Interviewer: The target is an acid protease from Flavobacteriales, with this sequence: MSLSIYEQDPFIIKCSILKTKHLTCKISINGVEGLFLVDSGASNSCIEIESEKKFKLDKYKKSYSASGAAKEKFDVLKSKKVEISHEKIVVEKLNFLLIDMKPINTAINESESIIVDGILGADFLVKKKVVLDYKKLTMTF

The starting antibody Fv is: VH: EVQLVESGGGLVQPGGSLRLSCAASGFTIFNFSIHWVRQAPGKGLEWVASIYEFEGMKYYADSVKGRFTISADTSKNTAYLQMNSLRAEDTAVYYCAREDLLSLGYWGQGTLVTVSS VL: DIQMTQSPSSLSASVGDRVTITCRASQRVDDDYLVAWYQQKPGKAPKLLIYSDDRLHSGVPSRFSGSRSGTDFTLTISSLQPEDFATYYCQQYDVVAQFTFGQGTKVEIK

Predicted complex (target, then binder):
């Protein structure tokens, strides 16, 4: 049998679990470490709009109409492709929506003493074929 | 068992209003994106709107922006579609569905909305 | 806006036939398009068959498969069964939580 398929070893990221049962993990965006909520229910991965400078984000000029709990309608911007890395190893490039994370962080802070910088959503999880292990608290791909 | 049940469809005149409900069971709607998809008689599927309560975000198709409002009541585990300024082209079966991994894995049975004078 | 064009719009086939349906996206902004496939029978809600281009939804028979080549996405039924006569839709996820469906392909008994 002649196999030319080169399989890569799985990449493993340690996570923590919140009282809400959501996983969080540390990843770097353009080389800057942040804390991210892992949420398969979120269609798009997101970053806090006020962290644009922190993560060295660039964005498209086109805006998208959305509405949130605090605002009837507002515009959402999309970042250009950014590098996601863990322990200095680039694992993917992804576009992020820039949103106001304050409502989510407020809800989390009522039971936790942490602030998340964004969300890794279904777009990342599907693209990387991620397996979430709630016993080991890992994200594997 | 995950189930979604739509209700509130009916006959309405152009310019009128109607509110659809999507009662969910077997999961908590707060933790999932809930979508409305419609299908005009003899036509294909058209995405309408979505809501994800955990993020507090709502999205709308261009064809319904400004006329339709999606909402949810977590205490009743129910999503809603408020449809105002209805037009003949809004005539369709309206489905609600739950999103999993960028696709719609669970659908209700649909409720018919007819906009006719 | 990304539009999804399915071909053919309809086809006739016999039990046991291999059936191929193609869905093409109208424009590319990034290479991150992900496509799902749905089956719908008259008077029923759609059912998810394939997600993420090529992954079978739970309970879907292995005769269904999906693939992509550039902006062309393909649903294949390797050996058509009597219960597979239905209308099939592709669906693409737009980056900003917006879904787009193809116009449908009706598979009929020959």
């Amino acid at each position: 049998m002649s196999l030319s398929i080169y399989e890569q070893d799985p990449f493993i990221i340690k996570c923590s679990i919140l009282k809400t049962k959501h996983l969080t993990c540390k990843i770097s965006i353009n080389g800057v470490e942040g804390l991210f909520l892992v949420d398969s229910g979120a269609s798009n991965s997101c970053i806090e709009i006020e962290s644009e400078k922190k993560f060295k984000l660039d964005k498209y000029k086109k805006s998208y109409s959305a509405s949130g709990a605090a605002k009837e309608k507002f515009d959402v911007l999309k970042s250009k492709k950014v590098e996601i890395s863990h322990e200095k190893i680039v694992v993917e490039k992804l576009n992020f929506l820039l949103i106001d994370m304050k409502p989510i962080n407020t809800a989390i802070n009522e039971s936790e003493s942490i602030i998340v910088d964004g969300i890794l959503g279904a777009d990342f999880l599907v693209k990387k074929k991620v397996v979430l292990d709630y016993k080991k608290l890992t994200m594997t791909f | 068992e995950v189930q979604l049940v739509e209700s509130g469809g009916g006959l309405v005149q152009p310019g009128g209003s109607l509110r659809l409900s999507c009662a969910a069971s077997g999961f908590t709607i707060f933790n999932f994106s809930i979508h409305w998809v419609r299908q005009a008689p003899g036509k294909g599927l058209e995405w309408v709107a979505s809501i994800y309560e955990f993020e507090g975000m709502k999205y709308y198709a261009d064809s319904v922006k400004g006329r339709f409002t999606i909402s949810a009541d977590t205490s009743k585990n129910t999503a809603y579609l408020q449809m105002n300024s209805l037009r003949a082209e809004d005539t369709a079966v309206y489905y609600c569905a739950r999103e999993d991994l960028l696709s719609l894995g669970y659908w209700g049975q649909g409720t018919l909305v007819t906009v006719s004078s | 806006d990304i539009q999804m064009t399915q071909s053919p719009s309809s086809l006739s086939a016999s039990v046991g036939d291999r059936v191929t349906i193609t869905c093409r996206a109208s424009q590319r902004v990034d290479d991150d398009y992900l496509v799902a496939w749905y089956q719908q029978k008259p008077g029923k809600a759609p059912k998810l068959l394939i997600y993420s281009d090529d992954r079978l939804h739970s309970g879907v028979p292995s005769r269904f498969s999906g693939s992509r080549s550039g902006t062309d996405f393909t649903l294949t039924i390797s050996s058509l069964q009597p219960e597979d006569f239905a209308t099939y839709y592709c669906q693409q996820y737009d980056v900003v939580a917006q879904f787009t469906f193809g116009q449908g392909t009706k598979v009929e008994i020959k």

Designer: All the structures and binding effects we discuss are computed, with none measured.

Interviewer: Numbering sequentially along each chain, the first candidate changes heavy tyrosine 52 to phenylalanine, heavy phenylalanine 54 to asparagine and heavy leucine 102 to isoleucine. What happens?

Designer: Heavy Tyr52 hydrogen-bonds to target Asp39 and rests against Gly41 and Ala42. Heavy Phe54 touches target His22 and Leu37, and heavy Leu102 meets target Ser43, Ala122 and Asp123. The predicted effect is strongly negative, so the starting design remains the current lead. No reliable bound structure emerges. Losing the tyrosine hydroxyl and the neighbouring ring may matter, but the swaps cannot be separated.

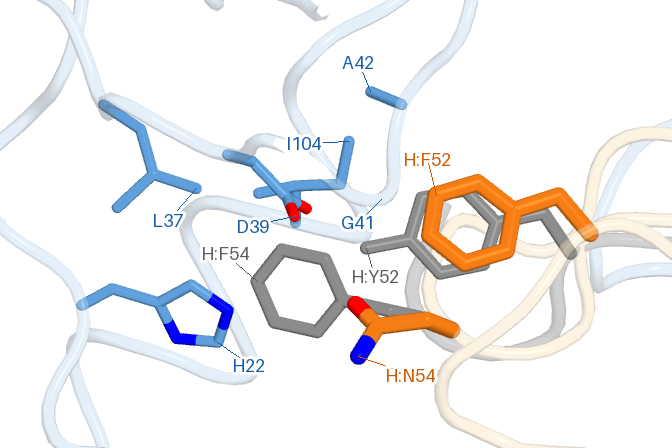
Heavy tyrosine 52 to phenylalanine and phenylalanine 54 to asparagine, old side chains gray and new orange, with target His22, Leu37 and Asp39 in blue. Only one of the repeated predictions is pictured each time, with dashes for its possible hydrogen bonds; only those that persist from model to model count as bonds in the text.

Interviewer: What about heavy leucine 102 to isoleucine with light aspartate 30 to glutamine and light aspartate 32 to leucine?

Designer: The leucine has those same three partners. Light Asp30 touches target Lys81, while light Asp32 forms salt bridges with target Lys81 and Lys127. Predicted affinity falls. The isoleucine loses target Ser43, and neither new light residue keeps a steady contact. These lysines probably prefer acidic partners, though the heavy swap may contribute.

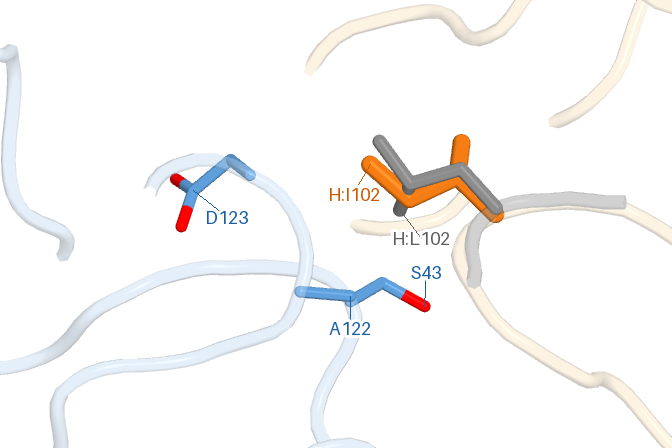
Heavy leucine 102 to isoleucine, with target Ser43, Ala122 and Asp123.

Interviewer: And heavy serine 33 to aspartate?

Designer: This CDR-H1 serine hydrogen-bonds to the backbone of target Gly41. The swap is expected to hurt. Aspartate bonds to target Ser43 instead, which may not repay the cost of stripping water from a charged group.

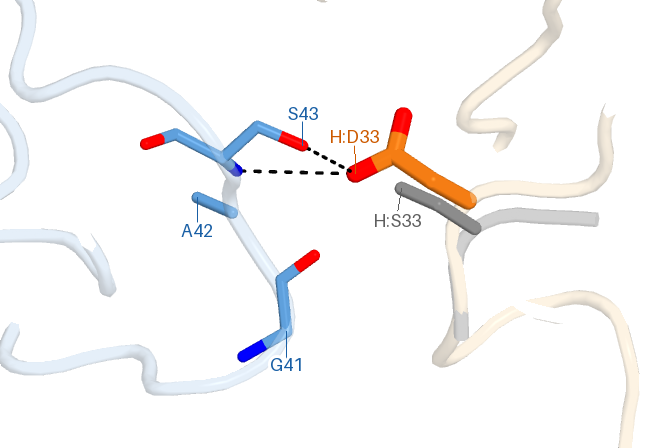
Heavy serine 33 to aspartate, with target Gly41, Ala42 and Ser43.

Interviewer: How does light valine 95 to phenylalanine fare?

Designer: The valine, in CDR-L3, touches only target Lys78. Predicted affinity rises, and this becomes the current lead. The ring keeps that contact and adds target Asn44, Asn95, Phe96 and Leu97, apparently covering surface that valine cannot reach.

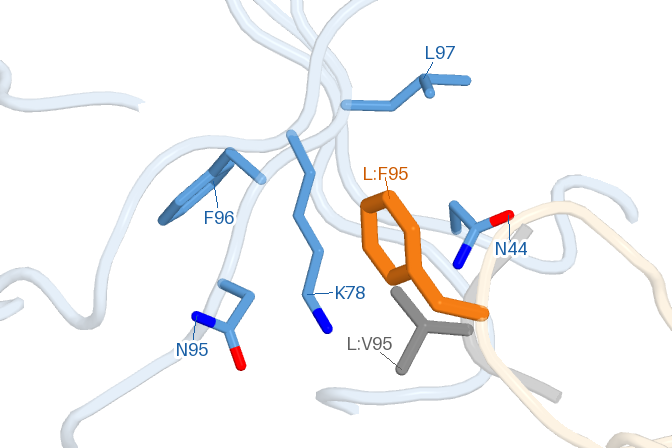
Light valine 95 to phenylalanine, with target Asn44, Lys78, Asn95, Phe96 and Leu97.

Interviewer: Next come heavy leucine 102 to tyrosine, light tyrosine 93 to phenylalanine and light phenylalanine 95 to histidine.

Designer: Heavy Leu102 sits against target Ser43, Ala122 and Asp123. Light Tyr93 touches target Ser43 and hydrogen-bonds to Asn44, and light Phe95 covers the patch just described. The combination is predicted to be severely damaging, with no dependable binding arrangement. Crowding, a missing hydroxyl or a more polar ring could each contribute.

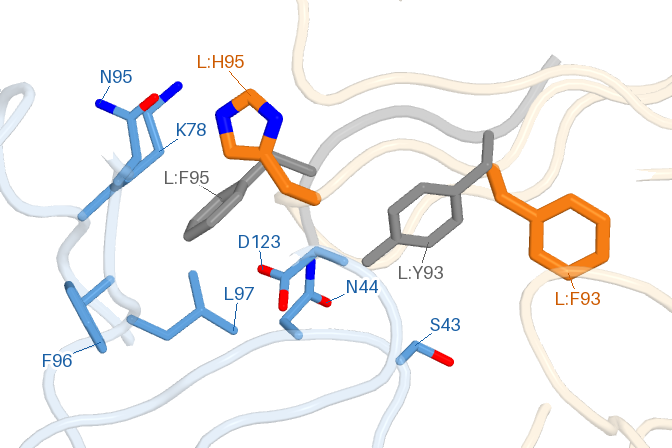
Light phenylalanine 95 to histidine and tyrosine 93 to phenylalanine, with target Ser43, Asn44, Lys78 and Leu97.

Interviewer: What of heavy glutamate 55 to arginine, heavy glycine 56 to serine and heavy leucine 101 to phenylalanine?

Designer: Heavy Glu55 lies on target Ile104 and Ile119, near the similarly charged Asp39. Heavy Gly56 grazes target Ser67, Gly68 and Ala69, and heavy Leu101 touches target Val126. Predicted affinity falls sharply. Yet arginine keeps both isoleucines and adds target Ala42 and a bond to the Asn44 backbone, serine makes glancing contacts, and phenylalanine retains Val126. The contacts do not explain the drop.

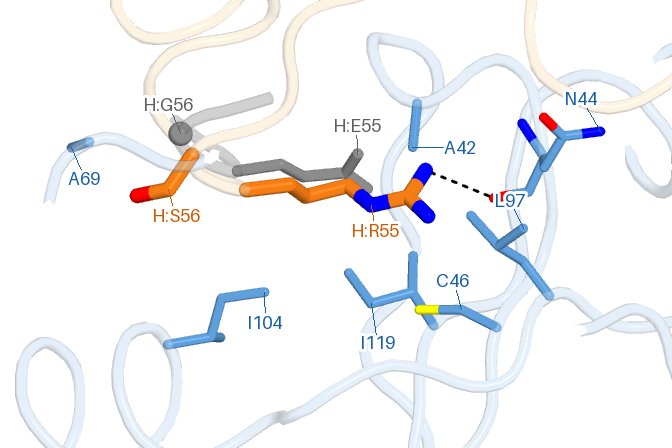
Heavy glutamate 55 to arginine and glycine 56 to serine, with target Ala42, Asn44, Ala69, Ile104 and Ile119.

Interviewer: And heavy lysine 58 to alanine with light aspartate 53 to asparagine?

Designer: Heavy Lys58 leans on target Ser67, and their backbones share a hydrogen bond. Light Asp53 has no lasting target contact. The predicted effect is positive, so both swaps enter the current lead. Alanine preserves the backbone bond, while asparagine finds no steady partner either. The lysine side chain seems dispensable, but no new contact accounts for the gain.

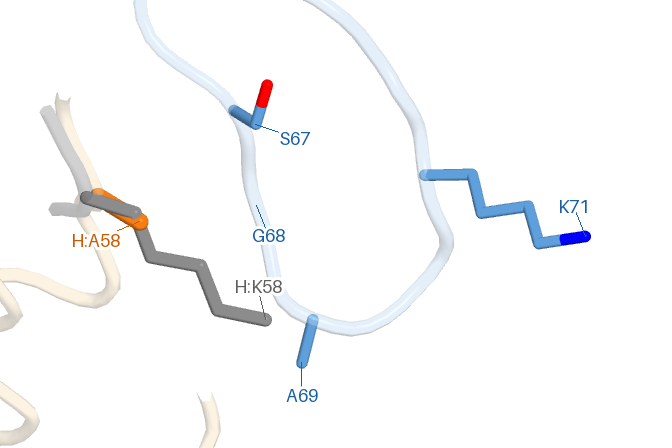
Heavy lysine 58 to alanine, with target Ser67, Gly68, Ala69 and Lys71.

Interviewer: What does heavy glycine 56 to alanine do?

Designer: The glycine still skims target Ser67 through Ala69. The swap is predicted to be tolerated, with essentially no change, and is not kept. Alanine also brushes target Pro103, and heavy Phe54 picks up target Ala107. There seems to be room for a methyl group, but little reward.

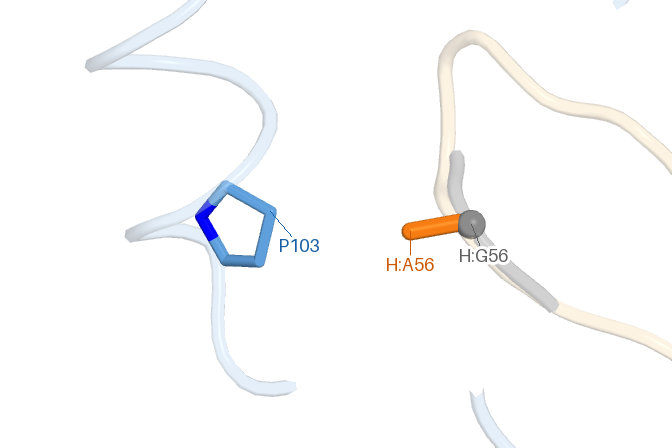
Heavy glycine 56 to alanine, with target Pro103.

Interviewer: How about heavy glycine 56 to serine, heavy tyrosine 59 to leucine and heavy leucine 102 to phenylalanine?

Designer: Beside the stretch that glycine skims, heavy Tyr59 rests on target Ala66. Heavy Leu102 holds target Ser43, Ala122 and Asp123. This candidate is expected to hurt badly, and no trustworthy complex is modelled. The CDR-H3 leucine's site may be too tight for a ring, although either CDR-H2 swap could be responsible.

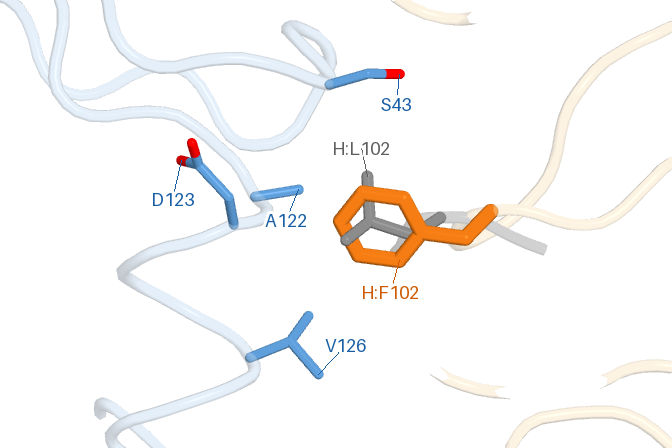
Heavy leucine 102 to phenylalanine, with target Ser43, Ala122, Asp123 and Val126.

Interviewer: Suppose heavy leucine 102 to phenylalanine comes with heavy tyrosine 52 to asparagine and light leucine 34 to asparagine?

Designer: Heavy Leu102 starts in that same site, heavy Tyr52 bonds to target Asp39, and light Leu34 touches target Val126. The predicted effect is heavily negative. Heavy Asn52 bonds to the target Gly41 backbone but gives up Asp39 and the ring's packing. Heavy Phe102 loses target Ala122, and light Asn34 has no steady partner. Reduced packing at several sites is a plausible cause.

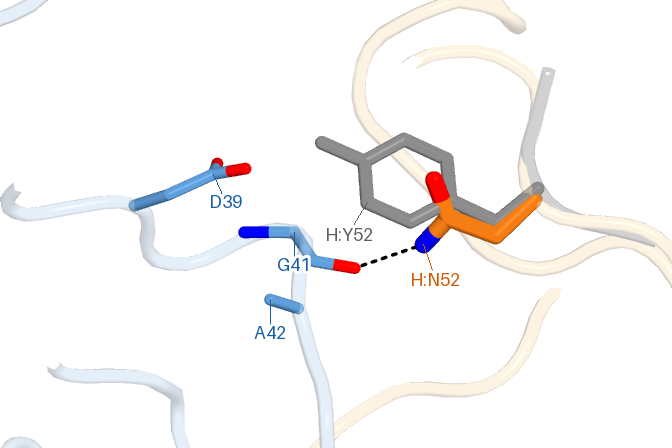
Heavy tyrosine 52 to asparagine, with target Asp39, Gly41 and Ala42.

Interviewer: What follows from heavy glutamate 55 to leucine, heavy glycine 56 to alanine and light valine 96 to proline?

Designer: The glutamate contacts target Ile104 and Ile119, and the glycine grazes target Ser67 through Ala69. The valine touches target Tyr64, its backbone bonding to Asn44. The set is predicted to be advantageous and becomes the current lead. Leucine keeps both isoleucines, probably suiting their nonpolar surface better than a charge does. Alanine settles against target Ala69 with a bond between backbones. Proline retains Tyr64 and loses the Asn44 bond, but may stiffen its loop. No single swap can take the credit, and alanine alone makes little difference.

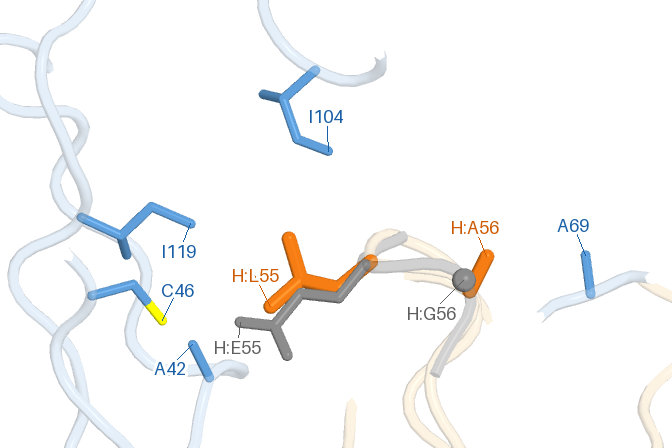
Heavy glutamate 55 to leucine and glycine 56 to alanine, with target Ala69, Ile104 and Ile119.

Interviewer: Now take heavy phenylalanine 54 to tyrosine, heavy leucine 55 to isoleucine and light phenylalanine 95 to valine.

Designer: Heavy Phe54 meets target His22 and Leu37, and heavy Leu55 the two target isoleucines. Light Phe95 now spans target Asn44, Tyr64, Lys78, Phe96 and Leu97. Predicted affinity falls steeply. Tyrosine keeps both partners, but isoleucine loses target Ile119, and valine loses target Tyr64 and Phe96. Given the earlier single swap at light 95, removing that ring probably explains part of this.

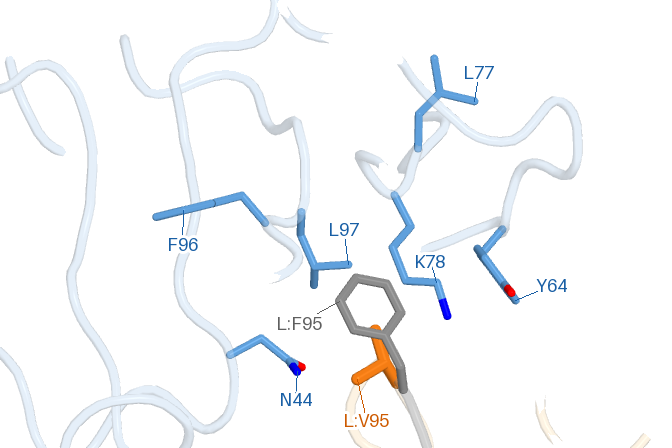
Light phenylalanine 95 to valine, with target Asn44, Tyr64, Lys78, Phe96 and Leu97.

Interviewer: And heavy serine 33 to leucine, light leucine 34 to tyrosine and light phenylalanine 95 to leucine?

Designer: The serine bonds to target Gly41, light Leu34 now lacks a steady contact, and the phenylalanine covers the same broad patch. Together they are predicted to be very damaging swaps. Light Tyr34 gains target Val126 and Lys127, but heavy Leu33 trades the hydrogen bond for contact with target Ser43, and light Leu95 keeps only target Asn44 and Lys78. The losses presumably outweigh the gains.

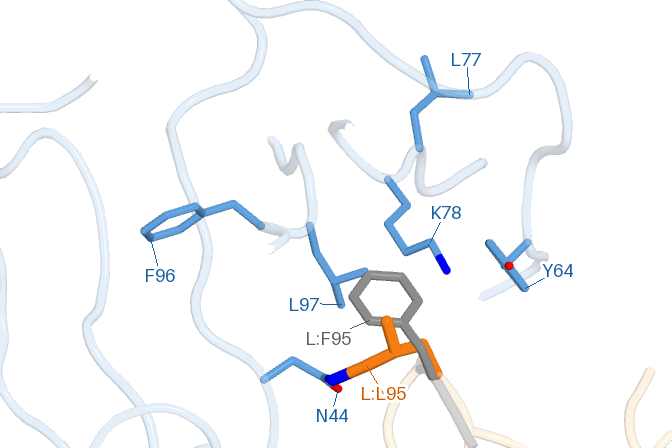
Light phenylalanine 95 to leucine, with target Asn44, Tyr64, Lys78, Phe96 and Leu97.

Interviewer: What about light alanine 97 to serine?

Designer: The alanine only brushes target Ser43 and Asn44. Predicted affinity stays about level, and the current lead stands. Serine adds a hydrogen bond to target Asn44, perhaps merely replacing one with water.

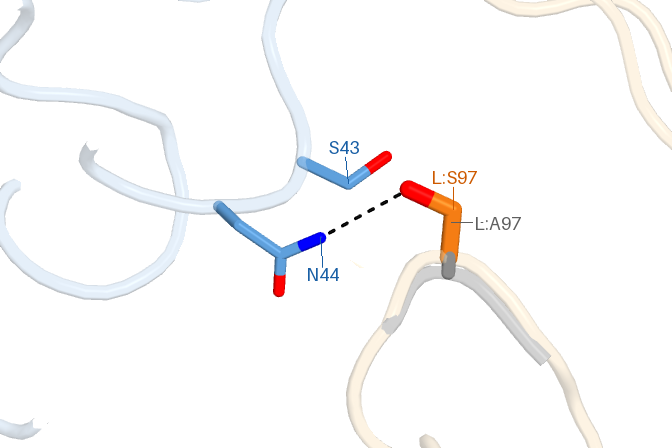
Light alanine 97 to serine, with target Ser43 and Asn44.

Interviewer: Which design is best overall?

Designer: The one carrying heavy Leu55, Ala56 and Ala58 with light Asn53, Phe95 and Pro96. Its predicted affinity is far above the start's, and its interface is confidently modelled. Its sequence is: VH: EVQLVESGGGLVQPGGSLRLSCAASGFTIFNFSIHWVRQAPGKGLEWVASIYEFLAMAYYADSVKGRFTISADTSKNTAYLQMNSLRAEDTAVYYCAREDLLSLGYWGQGTLVTVSS VL: DIQMTQSPSSLSASVGDRVTITCRASQRVDDDYLVAWYQQKPGKAPKLLIYSNDRLHSGVPSRFSGSRSGTDFTLTISSLQPEDFATYYCQQYDFPAQFTFGQGTKVEIK

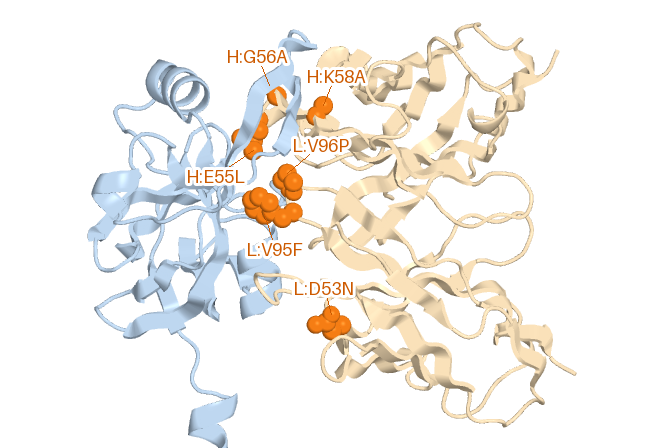
The final complex, with the target pale blue, the binder pale orange and side chains that differ from the start as orange spheres.

Interviewer: So what does this target want from a binder?

Designer: The predictions most clearly favor a large nonpolar ring at light 95, against target Tyr64, Lys78, Phe96 and Leu97. They also prefer serine to aspartate at heavy 33, beside target Gly41.

The other preferences rest on combined swaps and are less certain. In CDR-H2, they favor heavy Tyr52 bonding to target Asp39, an aromatic at heavy 54, leucine at heavy 55 on target Ile104 and Ile119, and small residues at heavy 56 and 58 pairing with the target backbone. Elsewhere they favor keeping heavy Leu102, light Tyr93 and the CDR-L1 aspartates facing the target's lysines.

They argue against shrinking light 95, removing those acids or putting a ring at heavy 102. An extra hydrogen bond alone does not reliably raise predicted affinity.